Client: The target is ribonuclease P protein component from Candidatus Uhrbacteria bacterium, possibly a single domain of it.

Target sequence: MVPKENRLRKREDFDRIWKQGRSRHGKLLGLRFAPNQDKVGRCGIMVGLKVSKRATRRNHLRRRIREALRREFLPILGAFDVIIMAHPQSAGASYVDIKKELAFLFGKAGLFKKSS

Starting minibinder: VKELIEEVRSILDEIYEMMDILAHYIGKNSGKKKVPFWAKAYYDPEYYSEKYPYYKFSPKELKELEKEFFELDDIDYELEDILYELEEIEEAQ

Backbone model:
């Protein structure tokens, strides 16, 4: 369960991230991200038809990504808005694969919060 | 609990199909503007052009489709949370 304050929900936020953000890509997932103004980290997840034409498969993948974010990354995400985009190669990805790729991409993008 | 899980899964399947169809029409109607990035992941014009022929929406209608897309996204989050909890209950039995 991703808390409501950690969800990207507004079109304006998605548009801002796309216009002003930066990208990082791996084999399974891509990120588009931008700083937010002293807010908590927020995520949106996009799994499209190119991953699978079967909605149950896309839902299963979205749930795995959502779970990894909730357990592992939202607690340590800095003040960034992040869009996670699934690449077609992620269709059969395990939770462990998704977790490893998210850790790599978040680290490479510098998204983790600093210790205070 | 199994019957509820199947009902929620069926509703989610319908929601995702509606979101894909909305993204199809939004993308086909973008004119000189690019397909909005938030629709790109759901946008597959080759797949849906065979099932759903092109239809031209006014700019006002396109704004309504976009609003519906994000409303469905909110509902999807809530139902997936419910589904997750139901699946935990079923596994605990």
């Amino acid at each position: 369960m991703v808390p409501k304050e950690n969800r990207l929900r507004k079109r304006e936020d998605f548009d801002r991230i796309w216009k002003q953000g930066r990208s990082r890509h791996g084999k399974l997932l891509g990120l588009r991200f931008a700083p937010n103004q002293d807010k908590v980290g927020r995520c949106g997840i996009m799994v499209g038809l190119k991953v699978s034409k079967r909605a149950t498969r896309r839902n299963h993948l979205r749930r795995r990504i959502r779970e990894a974010l909730r357990r592992e990354f939202l607690p340590i995400l800095g003040a960034f808005d992040v869009i996670i985009m699934a690449h077609p190669q992620s269709a059969g990805a395990s939770y462990v694969d998704i977790k490893k790729e998210l850790a790599f991409l978040f680290g490479k993008a510098g998204l983790f919060k600093k210790s205070s | 609990v199994k019957e509820l899980i199947e009902e929620v899964r069926s509703i989610l399947d319908e929601i995702y199909e509606m979101m894909d169809i909305l993204a199809h029409y939004i993308g086909k109607n973008s004119g000189k503007k690019k397909v909005p990035f938030w629709a790109k992941a759901y946008y597959d014009p080759e797949y849906y052009s065979e099932k759903y022929p092109y239809y031209k929406f006014s700019p006002k209608e396109l704004k309504e489709l976009e609003k519906e897309f994000f409303e469905l996204d909110d509902i999807d989050y809530e139902l997936e949370d419910i589904l997750y909890e139901l699946e935990e209950i079923e596994e605990a039995q």

Consultant: All structures and binding outcomes here are computed, not measured.

Client: What happens with the binder replacements D20S, Y42R and F70W, one in each helix?

Consultant: This design ranks about level with the start. Neither has a reliable predicted placement on the target, so there are no contacts to compare. The start remains the best design so far.

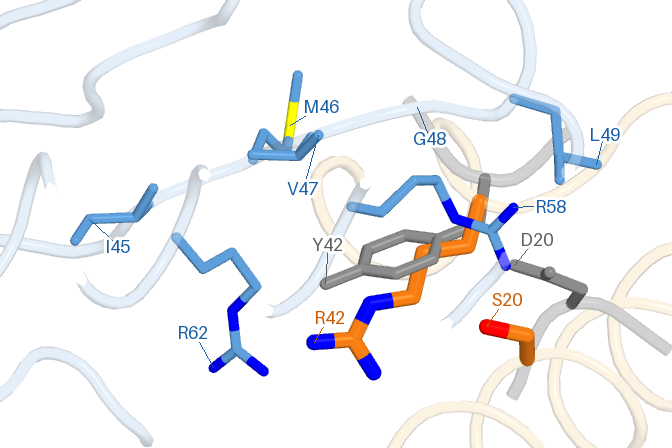
Y42R and D20S near target M46, L49, R58 and R62, with old side chains in gray, new ones in orange and target residues in blue. Only one of the repeated predictions is pictured each time, with dashes for its possible hydrogen bonds; only those that persist from model to model count as bonds in the text.

Client: And A41Q in helix 2, with E78N and D81Q in helix 3?

Consultant: The ranking hardly moves. Adding an amide and neutralizing two acids leaves the binding mode unresolved, so we keep the start.

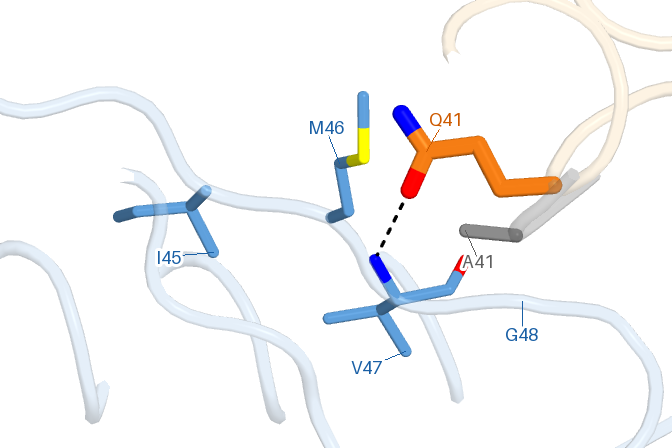
A41Q beside target I45, M46, V47 and G48.

Client: What about L12H in helix 1, Y47F in a loop and Y84I in helix 3?

Consultant: The calculation has no real preference between this and the start, which stays. The binder still has no convincing position on the target.

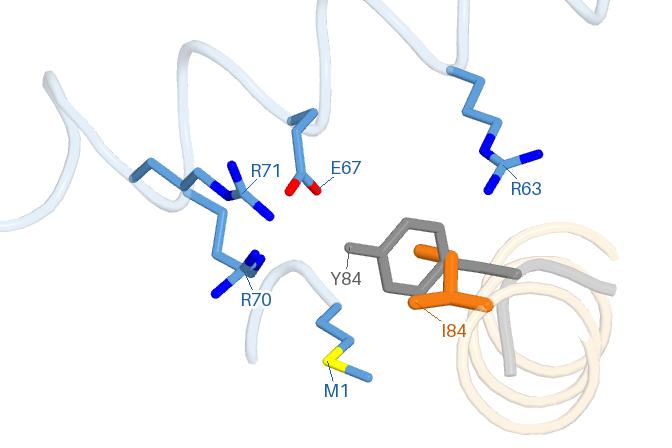
Y84I with target M1, R63, E67, R70 and R71.

Client: Suppose helix 1 takes E14K, Y16D and D20V.

Consultant: That comes out far ahead in the prediction and becomes the best design so far. A defined interface appears: binder D16 rests against target A55 and forms salt bridges with target R58 and R62, while binder V20 meets target L49. K14 has no lasting contact. An acid facing arginines and a nonpolar group facing leucine plausibly explain the gain, though the three replacements share the credit.

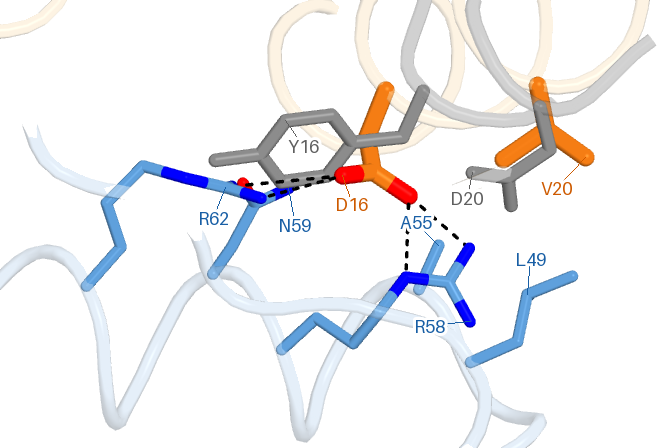
Y16D and D20V among target L49, A55, R58, N59 and R62.

Client: Building on that, how do Y42I in helix 2 and D73I and E80D in helix 3 fare?

Consultant: They rank better, and all are carried forward. Binder Y42 hydrogen-bonds to target R62, whereas I42 lies against target M46 and G48 and makes a backbone-to-backbone hydrogen bond with L49. Binder D73 only grazes target L8 and R66, but I73 settles against target R9, whose side chain has a nonpolar stem. D80 keeps the salt bridge that E80 makes with target R63 and adds one with R66. Any of these may contribute.

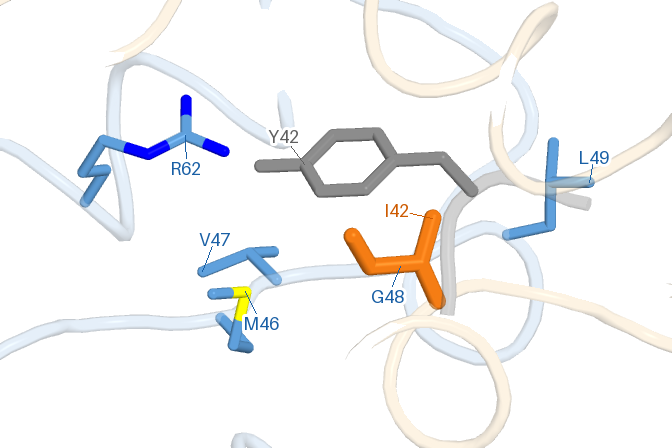
Y42I near target M46, G48, L49 and R62.

Client: What if I42Y restores the tyrosine, alongside D74T and D80S in helix 3?

Consultant: It ranks about the same, so the best design so far stands. Binder Y42 loses target M46 but regains the hydrogen bond to R62, and binder A41 takes over the backbone bond with target L49. T74 gives up a salt bridge to target R9. S80 trades its two for a hydrogen bond to target R66 and contact with M1. Binder W38 also gains contacts with target R11 and D15, so the new interactions may offset the losses.

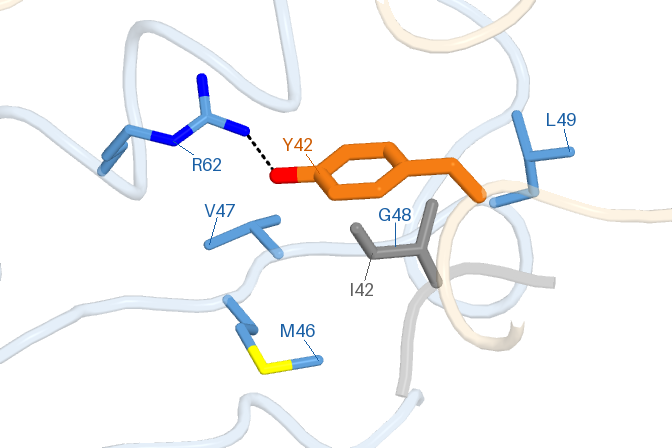
I42Y with target M46, G48, L49 and R62.

Client: How about Y43F and P45E in the loop after helix 2, plus F70K in helix 3?

Consultant: The calculation strongly disfavors that design, and it can no longer place the binder reliably. In the best design so far, Y43 just brushes target K50 and P45 has no consistent contact, while F70 nestles against target K10, R11 and F14. Swapping that ring for a positive charge beside basic residues is the likeliest cause, although losing proline could also alter the loop.

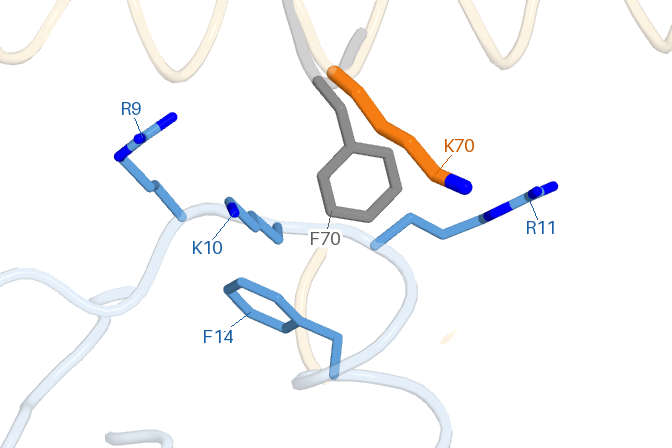
F70K, superimposed on the earlier design's pose, near target R9, K10, R11 and F14.

Client: What do D16Y, Y84M and E87D do?

Consultant: They come out behind in the prediction. Binder Y16 still touches target R62 and hydrogen-bonds to the backbone of target V47, but D16's salt bridges to R58 and R62 are gone. At the far end of helix 3, the shorter D87 loses E87's salt bridge to target R63. M84 touches target M1 just as Y84 does. The lost charge pairs probably account for the drop.

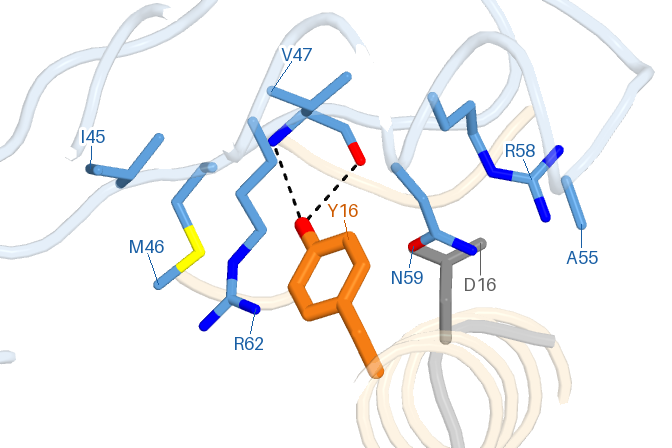
D16Y among target V47, A55, R58, N59 and R62.

Client: And the conservative replacements L12I, D16E and D80E?

Consultant: This design ranks worse than the best design so far. Binder E16 retains the salt bridge to target R58 but not R62, suggesting that length matters here as well as charge. I12 barely reaches target N59, with which L12 makes a hydrogen bond through its backbone. E80 keeps both salt bridges, to target R63 and R66, so the helix 1 replacements are the stronger suspects.

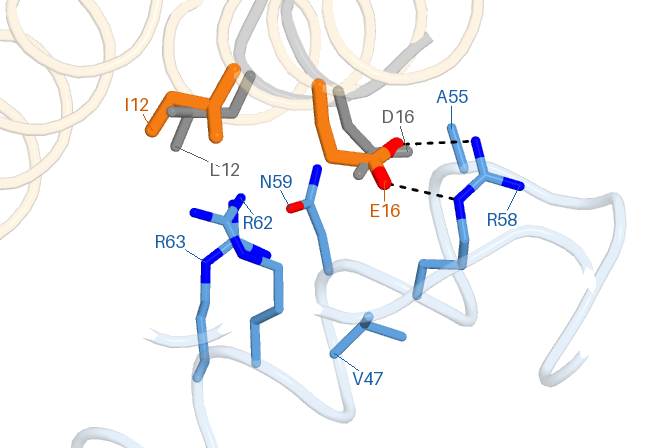
D16E and L12I near target A55, R58, N59, R62 and R63.

Client: What comes of I11L, I15V and I26A, all in helix 1?

Consultant: The calculation favors them, making this the best design so far. None of these positions holds a contact with the target, before or after. Elsewhere, binder F37 gains contact with target R11 and D15, and binder Y77 hydrogen-bonds to the backbone of target L8. The helices may settle together differently, but the contacts offer no direct explanation.

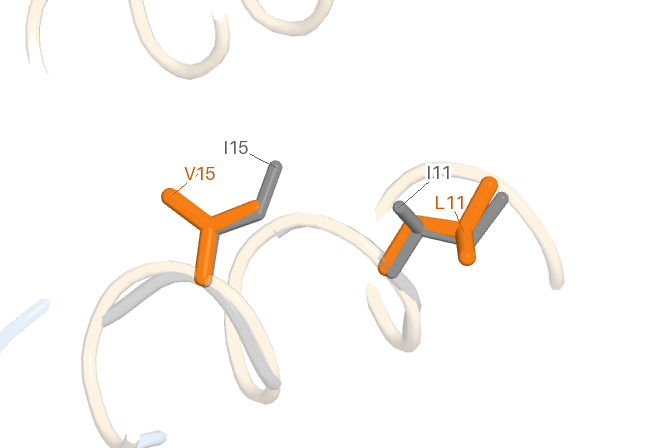
I11L and I15V, with no target residue close enough to draw.

Client: From there, what about F37V in helix 2, with F70N and Y77Q in helix 3?

Consultant: That falls far behind in the prediction, with no dependable binding mode left. Three aromatic rings go at once. Binder F37 covers target R11, F14, D15 and W18, F70 meets target K10, R11 and F14, and Y77 lies along target R7 and R66. Smaller side chains presumably cannot cover these surfaces, though the individual costs cannot be separated.

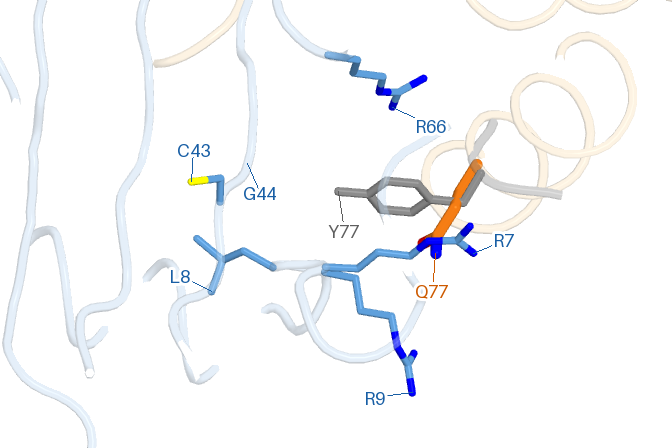
Y77Q, overlaid on the earlier design's pose, with target R7, L8, R9 and R66.

Client: How does D13T in helix 1 do with D80P and E87D?

Consultant: It ranks much worse. Binder D13 sits against target A55 and T56 and hydrogen-bonds to T56 and N59, while T13 only skims them. P80 loses the salt bridges to target R63 and R66, and D87 again lets go of R63. Since a design with serine at 80 holds its rank, proline may do additional harm by distorting helix 3.

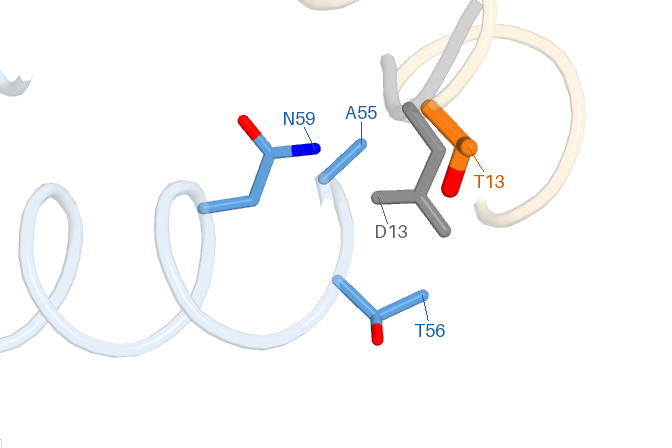
D13T beside target A55, T56 and N59.

Client: And L12Q, the loop replacement D44G, and Y84M?

Consultant: These are disfavored by the calculation. Binder Q12 keeps the backbone hydrogen bond to target N59 and adds a hydrogen bond to target R63, and M84 still touches target M1. However, G44 loses D44's contacts with target L49 and K50, and binder E17 loses its salt bridge to target R58. Glycine may loosen the loop, or glutamine may support the helix bundle less well than leucine.

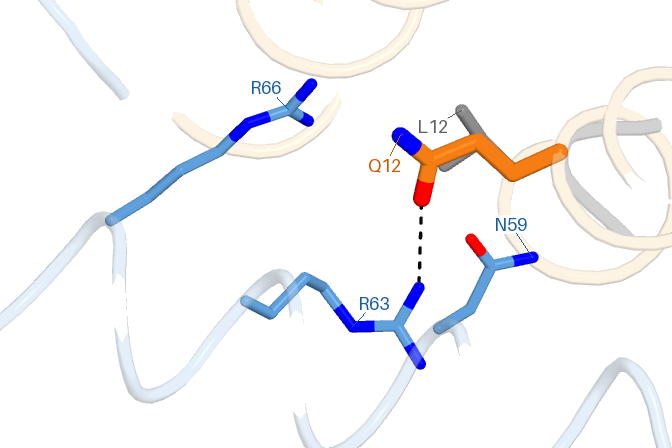
L12Q near target N59, R63 and R66.

Client: What is the result of K40M in helix 2, with F70K and D74N?

Consultant: The design ranks far worse, and its position on the target becomes uncertain. Binder K40 hardly contacts target W18, so probably little is lost there. D74N removes the acid paired with target R9, but an earlier design tolerates threonine there. That points toward F70K, which again puts lysine beside target K10 and R11, though it never appears alone.

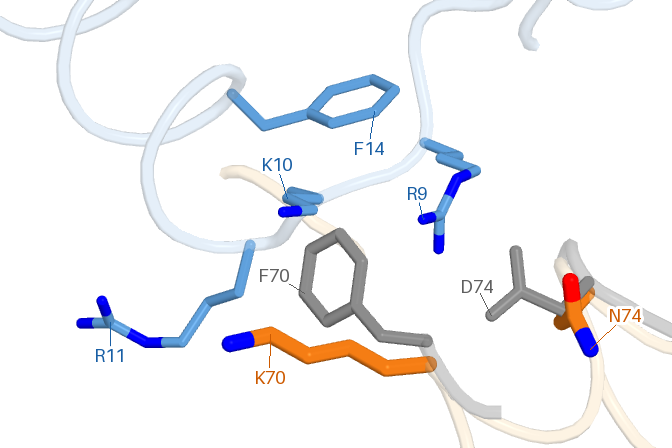
F70K and D74N, set onto the earlier design's pose, by target R9, K10, R11 and F14.

Client: What about D13N, G31P in the first loop and E66S in helix 3?

Consultant: They come out about even with the best design so far, which we keep. Binder N13 still touches target T56 and hydrogen-bonds to N59, despite losing D13's charge. S66 exchanges E66's salt bridge with target R11 for a hydrogen bond. Position 31 stays out of contact. Neutral polar groups seem adequate at 13 and 66.

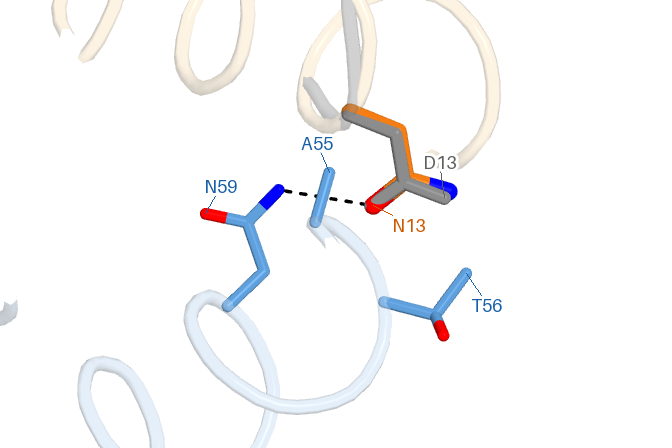
D13N with target A55, T56 and N59.

Client: And D13S, F37E and, in helix 3, K63W?

Consultant: The ranking is essentially unchanged, so none is adopted. Binder S13 has only glancing contact with target A55, T56 and N59. E37 keeps target W18 but loses R11, F14 and D15. Meanwhile, W63 makes no stable contact but removes a positive charge near target R11, and binder W38 and F70 gain contact with target W18. These changes may compensate for the missing ring.

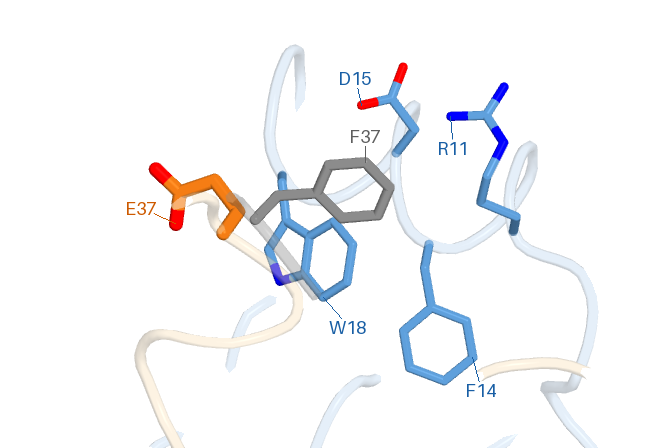
F37E near target R11, F14, D15 and W18.

Client: Which design is best overall?

Consultant: The one carrying I11L, E14K, I15V, Y16D, D20V, I26A, Y42I, D73I and E80D. It ranks far better than the start and has a confidently predicted interface.

Its sequence is: VKELIEEVRSLLDKVDEMMVILAHYAGKNSGKKKVPFWAKAIYDPEYYSEKYPYYKFSPKELKELEKEFFELIDIDYELDDILYELEEIEEAQ

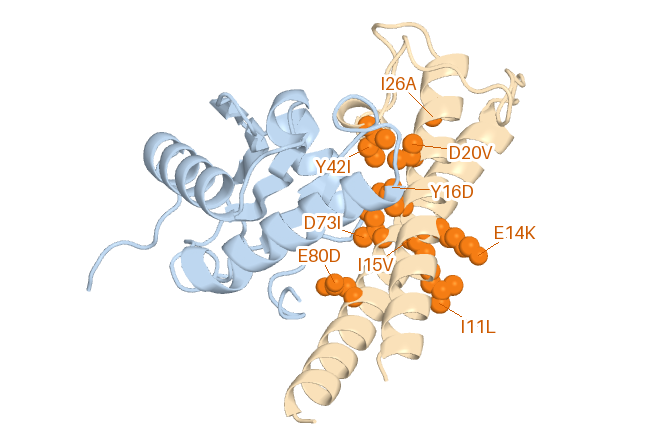
The final complex, with the target in pale blue, the binder in pale orange and side chains that differ from the start as orange spheres.

Client: What does this target want from a binder?

Consultant: The predictions favor acids facing its arginines, with nonpolar side chains covering the patches between, though all the evidence comes from grouped replacements.

The clearest preferences are aspartate at binder position 16, bridging target R58 and R62, and phenylalanine at 70, against target K10, R11 and F14. The best design also sets V20 against target L49, I42 against target G48, I73 against target R9 and F14, and Y77 along target R7 and R66. Its L12 and D44 are worth keeping, and glutamate at 87 reaches target R63 where aspartate does not. Binder positions 13, 37, 42, 66, 74 and 80 allow some substitution, possibly because other contacts compensate.

The predictions argue against lysine or asparagine at 70, tyrosine or glutamate at 16, proline at 80, glycine at 44, and removing several interface aromatics together.